# Side-chain swaps in a minibinder against TsaE

The target was TsaE from Mycobacteriales, a protein involved in making the tRNA modification threonylcarbamoyladenosine. The site comprised an exposed strand, its neighbouring loops and nearby helical residues. All structures and outcomes here came from a structural model and remain unverified by experiment.

Target sequence: MAQQRRELPTVEDTEALGRELSADLTAGDLVVLDGPLGAGKTALTRGIADGLGVQGRVSSPTFVIARQHRAGAAAGAVPMVHVDAYRLGGDLDELDALDLDTDLQHAVVVVEWGLGVVEHLADRHLRVRLSREPESDVRTAVWEWVE

Starting binder, the first lead (77 residues): MRVLRVLKALLRRNPGRKSFPVDFEALEAGISDSERGRRLRRVIREWRRRNGISSDKVVLTREGVEALIRFIEEAMR

Co-folded model of the target and the binder:
């Protein structure tokens, strides 16, 4: 699988990449976002959500582990489930209790902090690794489809 | 108050659980159209607003469910 890379100087560039990636996503697809705090995982998710045409704002609220975003009114809109697995600490029983395999039947599922934890939910997934240089505001994204 | 009983039961019946599915549309549908019920709906919606929760179907942390319970108790005193 060919790995792709892009520098993301601004948050708008991160969101634009998310919109670009969404063009290859449909219900049943799993997106796994990896990277440190502040690397742009939620901004990328906003871009994906925008490209899928979902309803509602995408944010990272403190008390929320998962939420569903219904498809908007536009033709071809795809619903999305947004998961932040950080608080689950790699607990597979807690992850199974979220019932994400059911969500995958009708939605794109985007998991922040899911690397090493959620890959078994799908036969393939889109892995996106976000990073930031220590003394730069520029982020870098590296992504690939993984089977 | 039914809403509080539902939320507290969710925590009590699942003592080791860290995550709790909450459907705000379903939770609010069970609230009467009385003056007190309308106030309760506004209280729940205000808590959601303060915590950036625009989706009706969410999974909350245990701390989130506890915070919602306390917020309702204070506001409905």
């Amino acid at each position: 699988m060919a790995q792709q890379r892009r520098e993301l100087p601004t948050v708008e560039d991160t969101e634009a990449l998310g919109r670009e990636l969404s063009a290859d996503l449909t219900a049943g697809d799993l997106v796994v976002l990896d990277g440190p705090l502040g690397a742009g995982k939620t901004a990328l998710t906003r871009g994906i959500a925008d490209g899928l045409g979902v309803q509602g704002r995408v944010s990272s609220p403190t008390f929320v582990i998962a939420r569903q975003h219904r498809a908007g009114a536009a033709a071809g809109a795809v619903p999305m489930v947004h998961v932040d697995a950080y608080r689950l600490g790699g607990d597979l029983d807690e992850l199974d209790a979220l019932d994400l395999d059911t969500d995958l039947q009708h939605a794109v599922v985007v998991v922040e902090w899911g690397l090493g934890v959620v890959e078994h939910l799908a036969d393939r997934h889109l892995r996106v690794r976000l990073s930031r240089e220590p003394e730069s505001d520029v982020r870098t994204a590296v992504w690939e489809w993984v089977e | 108050m039914r809403v509080l009983r539902v939320l507290k039961a969710l925590l009590r019946r699942n003592p080791g659980r860290k995550s709790f599915p909450v459907d705000f549309e379903a939770l609010e549908a069970g609230i009467s159209d009385s003056e007190r019920g309308r106030r309760l709906r506004r209280v729940i919606r205000e808590w959601r607003r303060r915590n950036g929760i625009s989706s009706d179907k969410v999974v909350l942390t245990r701390e989130g469910v506890e915070a919602l319970i306390r917020f309702i108790e204070e506001a409905m005193r």

Each mutant was made from the current lead and compared with it. All swaps were in the binder.

## 1. p.Arg17Glu/p.Ser19Ile/p.Lys57Tyr

Binder Arg17 grazed target Glu94 and Ala97, Ser19 hydrogen-bonded to Glu94, and Lys57 paired backbones with target Gln68. Computed binding fell sharply, and the mutant could not be placed reliably. An added acid and a lost hydroxyl near Glu94 may both have hurt, but the swaps were not separated.

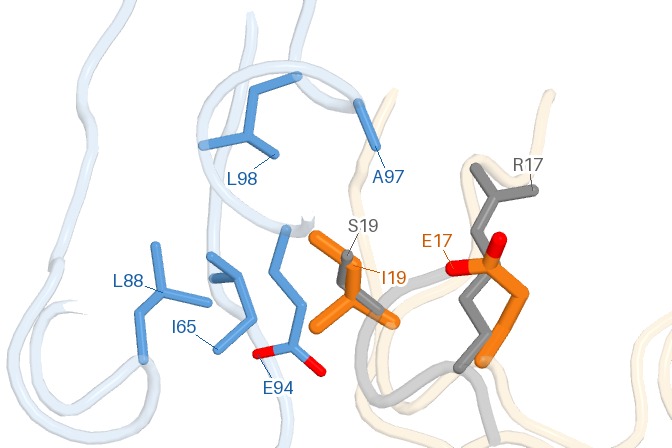
Swaps p.Arg17Glu/p.Ser19Ile near target Ile65, Glu94 and Ala97, with old side chains gray, new ones orange and target residues blue. Each close-up shows one of several predicted models, with close polar atoms joined by dashes; the text counts only contacts that most of the models share.

## 2. p.Gly16Arg

Gly16, in a binder loop, lay at the fringe of target Glu94. Computed binding was essentially unchanged, and the lead was kept. Arginine remained just as peripheral, forming no salt bridge.

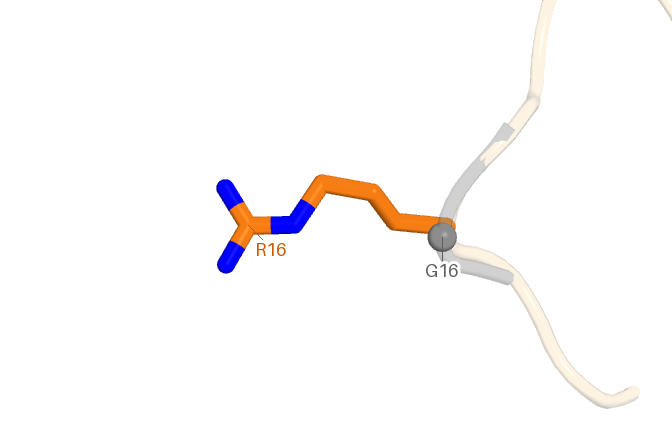
Swap p.Gly16Arg, with no target residue close enough to be drawn.

## 3. p.Lys18Glu/p.Lys57Tyr/p.Val58Phe

Binder Lys18 formed a salt bridge with target Asp91 and contacted Glu94, while Lys57 and Val58 rested against target Gln68 and Arg67, respectively. The modelled interface deteriorated severely, leaving no dependable pose. Charge reversal beside target acids was a plausible cause, although the new aromatic rings could have contributed.

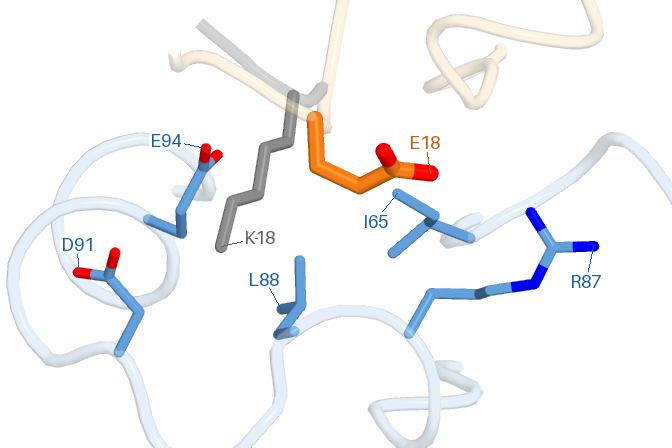
Swap p.Lys18Glu near target Leu88, Asp91 and Glu94.

## 4. p.Ser19Val/p.Glu25Asp/p.Glu63Lys

Binder Ser19 hydrogen-bonded to target Glu94, helical Glu25 paired with target Arg70, and Glu63 lay against target Phe63. Computed binding went down, and the binder's position became uncertain. Removing a hydroxyl, shortening an acid or reversing a charge could each have been responsible.

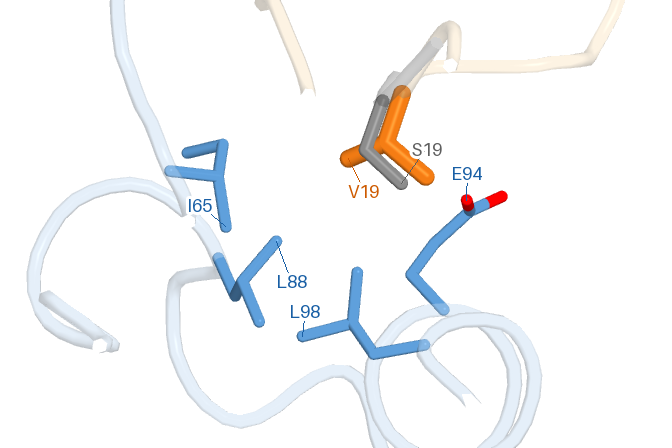
Swap p.Ser19Val near target Ile65, Leu88, Glu94 and Leu98.

## 5. p.Trp47Asp/p.Ser54Ala/p.Glu63Gln

Binder Trp47 and Glu63 both touched target Phe63, while Ser54 skimmed target Gly56 and Arg57. A large drop in computed binding followed, with no trustworthy pose. Replacing a bulky helical tryptophan with aspartate may have cost hydrophobic packing, though that swap was not isolated.

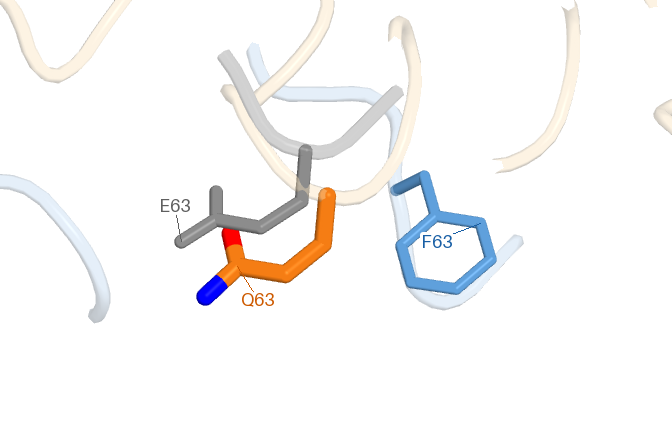
Swap p.Glu63Gln beside target Phe63.

## 6. p.Glu25Lys/p.Lys57Leu/p.Glu63Arg

Binder Glu25, Lys57 and Glu63 contacted target Arg70, Gln68 and Phe63, respectively. The modelled interface deteriorated, and no convincing arrangement emerged. Turning acids into bases near an arginine-rich surface may have introduced repulsion, but no single swap could be blamed.

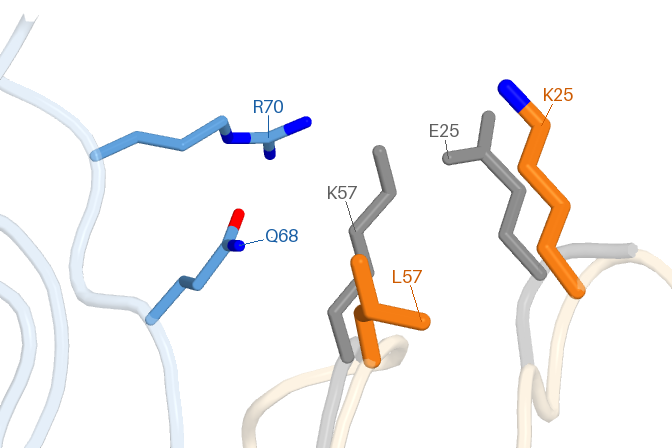
Swaps p.Glu25Lys/p.Lys57Leu near target Gln68 and Arg70.

## 7. p.Gly52Glu

Gly52, in the loop preceding the binder's second strand, made only glancing contact with target Ser59 and Pro61. The modelled interface improved, and this mutant became the current lead. Glu52 packed against Pro61 and gained a backbone hydrogen bond with target Arg67, although binder Leu60 lost contact with target Val64. The side chain probably occupied surface that glycine had left bare.

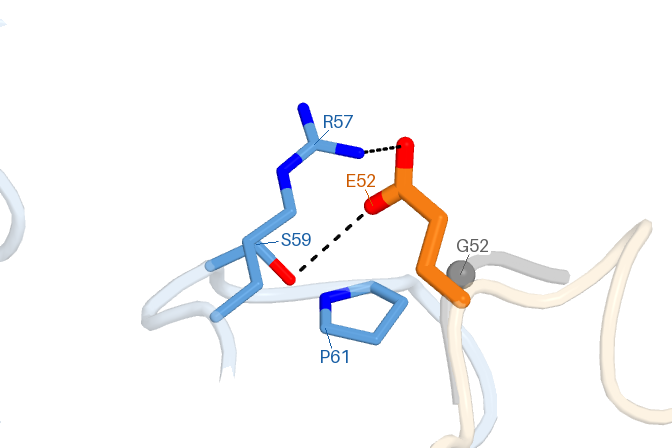
Swap p.Gly52Glu near target Arg57, Ser59 and Pro61.

## 8. p.Lys57Arg

In the new lead, binder Lys57 only brushed target Arg67 and Gln68. The swap made no appreciable difference to computed binding and was not retained. Arginine preserved both the charge and the marginal contact.

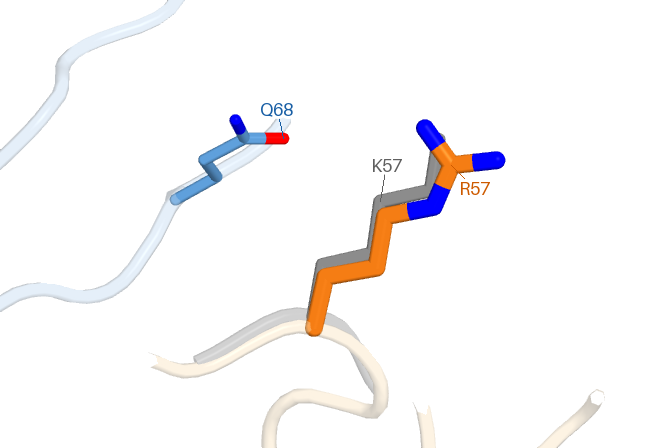
Swap p.Lys57Arg beside target Gln68.

## 9. p.Gly16Arg/p.Phe20Leu/p.Thr61Ala

Binder Gly16 grazed target Glu94, and Phe20 had no consistent target contact. Thr61, on the second strand, paired backbones with target Phe63 and packed against it and Ile65. Computed binding went up, and all three swaps were carried forward.

Ala61 kept those contacts and also met target Arg87. Binder Glu63 gained a salt bridge to Arg87, and Leu60 regained target Val64, while Arg16 and Leu20 added no contacts. The smaller alanine may have allowed a closer approach. However, an internal effect of Leu20 could not be excluded, and only Arg16 had been tried alone, without benefit.

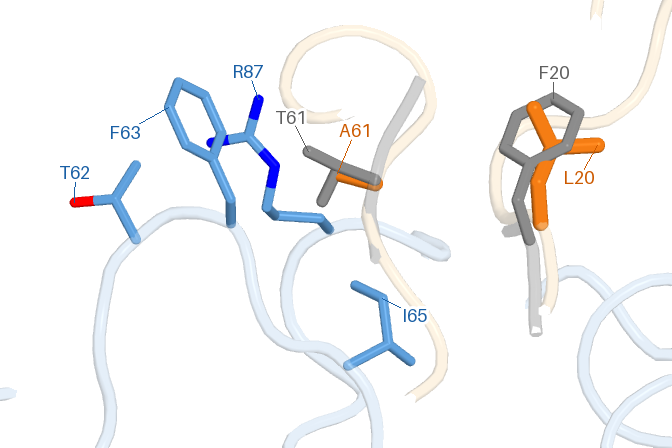
Swaps p.Phe20Leu/p.Thr61Ala with target Thr62, Phe63, Ile65 and Arg87.

## 10. p.Asn51Ser

Asn51, in the binder's third helix, lightly touched target Pro61 and Phe63. Computed binding declined, so the lead stood. Serine kept only the faint Pro61 contact, a change too small to explain the result clearly.

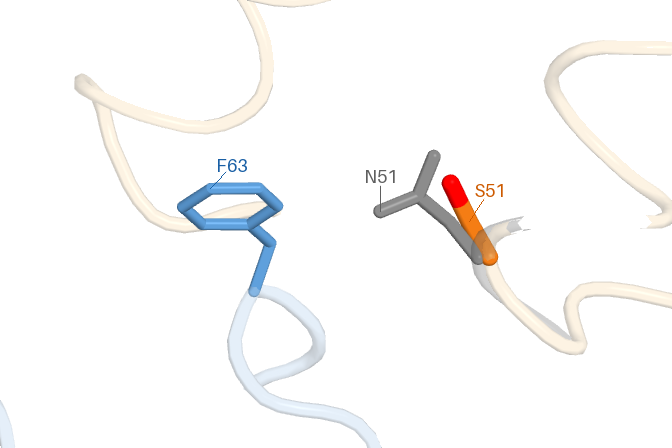
Swap p.Asn51Ser beside target Phe63.

## 11. p.Glu52Trp

In the current lead, binder Glu52 formed a salt bridge with target Arg57, hydrogen-bonded to Ser59 and packed against Pro61. The modelled interface deteriorated markedly. Tryptophan still covered Pro61 and had a backbone hydrogen bond with target Arg67, but lost the Arg57 and Ser59 interactions. Bulk apparently could not replace a carboxylate.

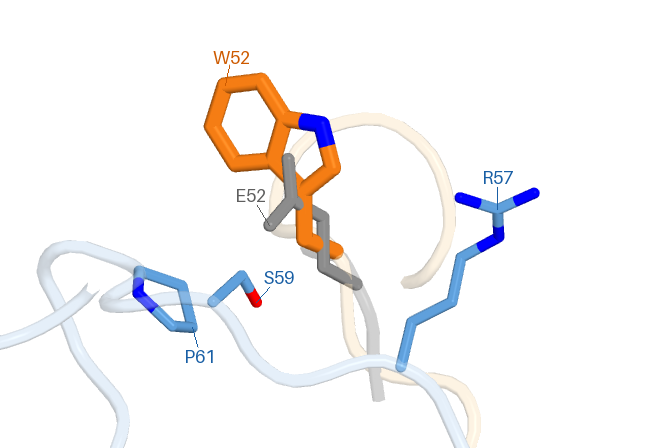
Swap p.Glu52Trp near target Arg57, Ser59 and Pro61.

## 12. p.Glu52Arg

This swap replaced the same binder glutamate, which engaged target Arg57, Ser59 and Pro61. Computed binding went down. Arginine retained only the Pro61 packing; elsewhere, binder Leu60 gained target Phe63 and Ala61 lost target Arg87. As with tryptophan, the missing carboxylate probably mattered, here with like charges brought together.

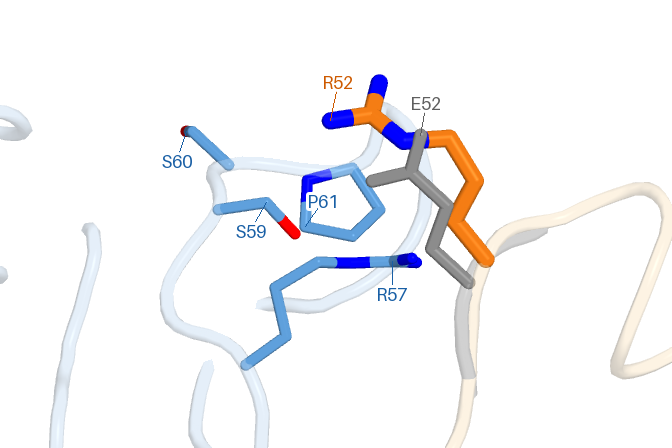
Swap p.Glu52Arg near target Arg57, Ser59, Ser60 and Pro61.

## 13. p.Val59Phe

Binder Val59 paired backbones with target Ile65 and Ala66 and packed against both and Leu98. Computed binding held roughly level, and valine was kept. Phenylalanine preserved the pairing but lost the Ile65 packing. Binder Arg17 gained a hydrogen bond to the target's Asp93 backbone, whereas Lys18, Ser19 and Ala61 lost interactions with target Asp91, Glu94 and Arg87, respectively. The ring seemed to be accommodated by rearrangement, without net benefit.

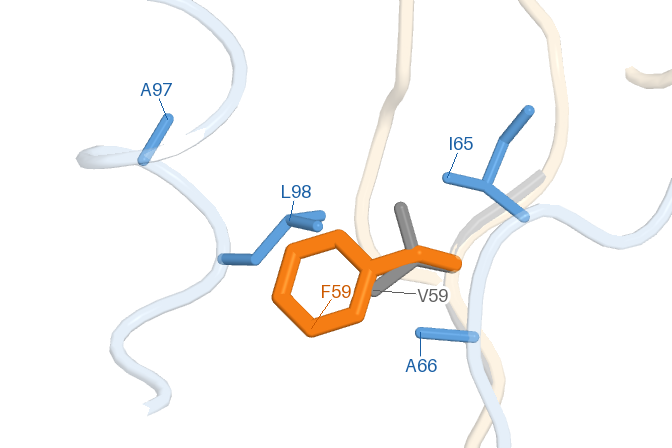
Swap p.Val59Phe near target Ile65, Ala66, Ala97 and Leu98.

## 14. p.Arg17Gln/p.Leu60Pro/p.Glu63Asp

Binder Arg17 and Glu63 formed salt bridges with target Glu94 and Arg87, respectively, and Leu60 leaned on target Val64. Computed binding dropped steeply, and the model settled on no clear pose. Proline, lacking a backbone NH, may have distorted the pairing strand, but both salt bridges were also put at risk.

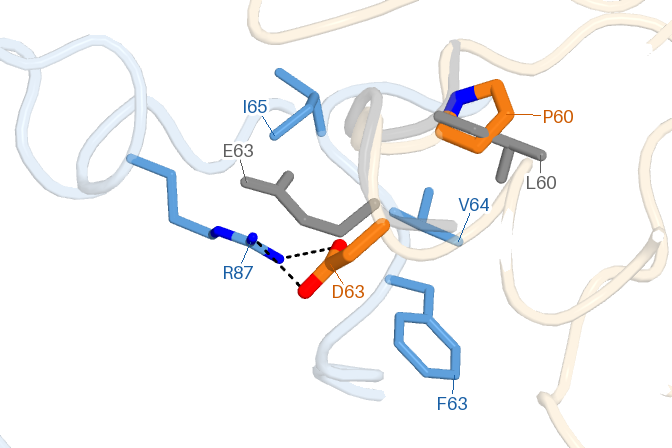
Swaps p.Leu60Pro/p.Glu63Asp near target Phe63, Val64, Ile65 and Arg87.

## 15. p.Arg17Gly

Arg17 reached from a binder loop to form its salt bridge with target Glu94. With this swap, the modelled interface deteriorated greatly. Glycine hardly touched Glu94, suggesting that the charge pair mattered, although added loop flexibility may also have played a part.

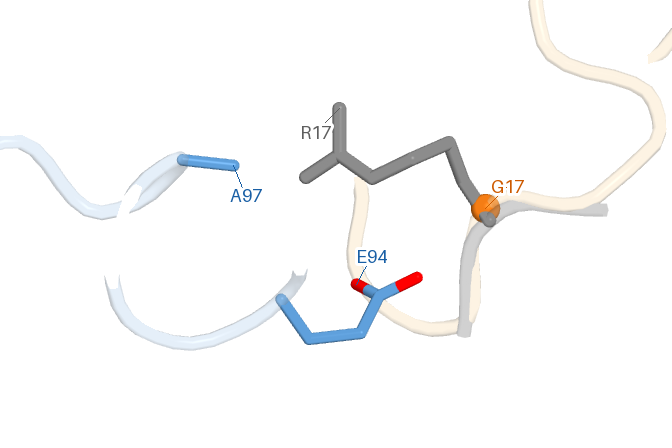
Swap p.Arg17Gly near target Glu94 and Ala97.

## 16. p.Ser55Glu

Binder Ser55, in the same loop as Glu52, barely reached target Arg67 and Gln68. Computed binding rose, making this mutant the current lead. Glu55 packed along Arg67 and formed a salt bridge with it, while binder Ala61 lost target Arg87. Glutamate probably supplied the reach and charge that serine lacked.

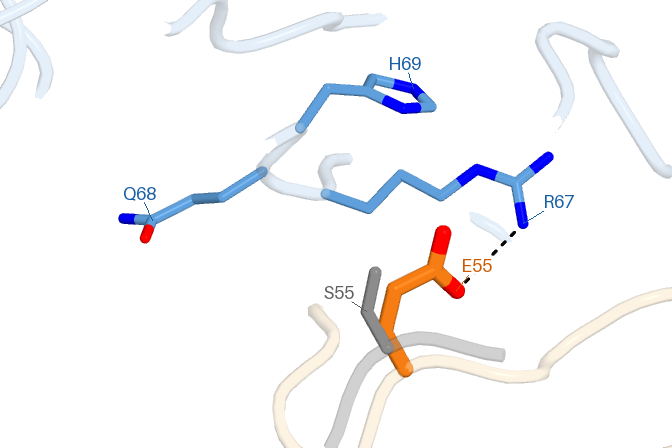
Swap p.Ser55Glu near target Arg67, Gln68 and His69.

## 17. p.Glu52Gly

Binder Glu52 engaged target Arg57, Ser59 and Pro61, and had a backbone hydrogen bond with Arg67. On reversion to glycine, the modelled interface deteriorated. Only the backbone bond survived, supporting the inference that glutamate's advantage lay in its side chain.

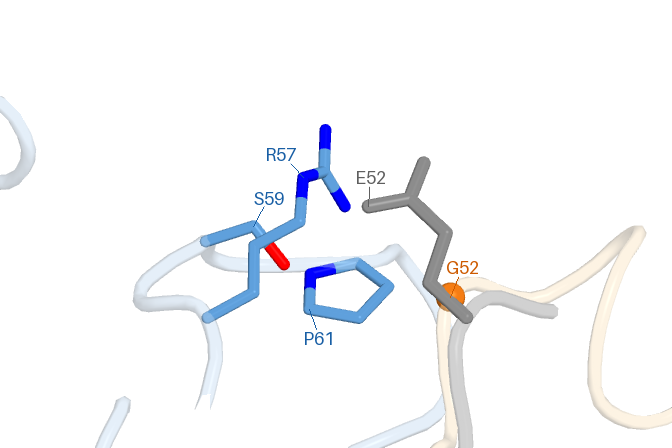
Swap p.Glu52Gly near target Arg57, Ser59 and Pro61.

## 18. p.Ser19Val

Ser19, on the binder's first strand, touched target Ile65 and hydrogen-bonded to Glu94 through both backbone and side chain. Computed binding decreased. Valine kept Ile65 and the backbone bond, and took up a contact with target Leu88 that binder Lys18 lost. That packing apparently did not compensate for the missing hydroxyl, which may also have contributed to the results of mutants 1 and 4.

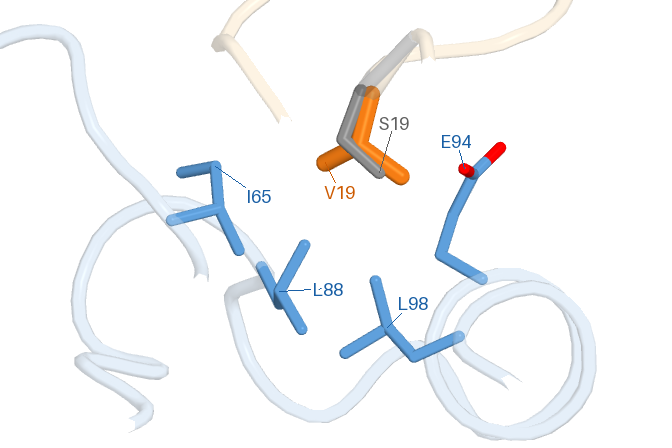
Swap p.Ser19Val near target Ile65, Leu88, Glu94 and Leu98.

## 19. p.Asn51Arg

Binder Asn51 made slight contact with target Pro61, Phe63 and Val64. The modelled interface deteriorated substantially. Arginine packed against Phe63, but binder Ser19 lost target Ile65, Glu52 lost Pro61, and Glu63 lost its salt bridge to Arg87. Since serine had also fared poorly, asparagine may have helped position the adjoining loop, though its own contacts did not establish this.

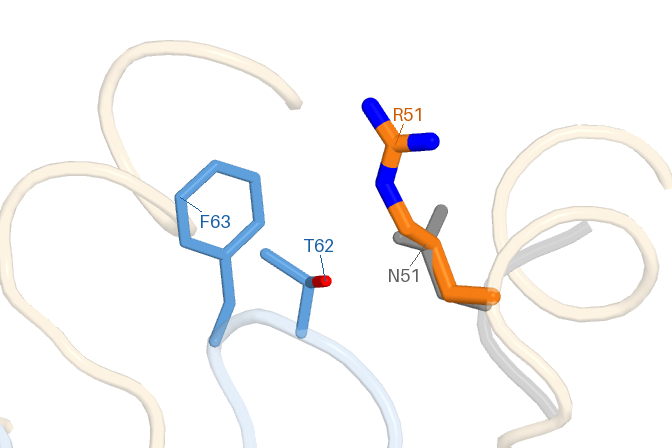
Swap p.Asn51Arg near target Thr62 and Phe63.

## The final design and the target's preferences

The best design was mutant 16, carrying p.Gly16Arg/p.Phe20Leu/p.Gly52Glu/p.Ser55Glu/p.Thr61Ala. Its computed binding was far above that of the starting binder, and its interface was modelled with confidence.

Final sequence: MRVLRVLKALLRRNPRRKSLPVDFEALEAGISDSERGRRLRRVIREWRRRNEISEDKVVLAREGVEALIRFIEEAMR

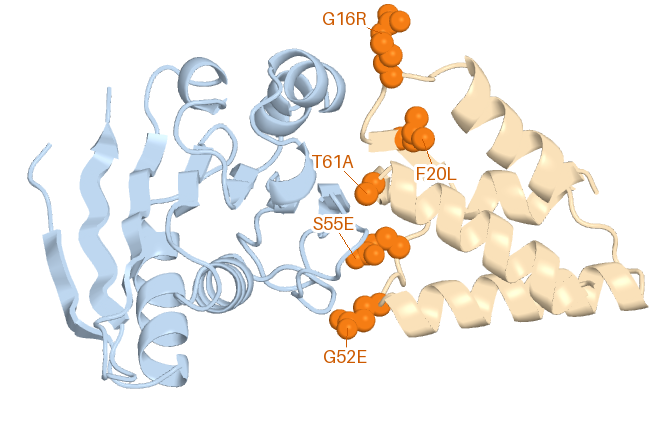
The final complex, with the target pale blue, the binder pale orange and side chains differing from the start as orange spheres.

The predictions favored a binder strand pairing with the backbone of target Phe63, Ile65 and Ala66. Binder Val59, Leu60 and Ala61 provided this with nonpolar side chains, supported by Ile53 and Val58 against target Val64 and by Ala67 against Phe63. Extra bulk at binder position 59 brought no gain.

Around this core, the predictions favored complementary charges. Target Arg57 and Arg67 were best met by glutamates at binder positions 52 and 55, and Arg87 paired with binder Glu63, although that residue was never varied alone. Target Asp91 and Glu94 suited binder Arg17, Lys18 and the Ser19 hydroxyl, with single swaps supporting the roles of Arg17 and Ser19.

The models argued against removing the Glu52 carboxylate, the Arg17 side chain or the Ser19 hydroxyl, and against serine or arginine in place of Asn51. Proline in the pairing strand, aspartate for Trp47 and charge reversals at binder positions 17, 18, 25 and 63 also appeared best avoided, on the weaker evidence of combined swaps.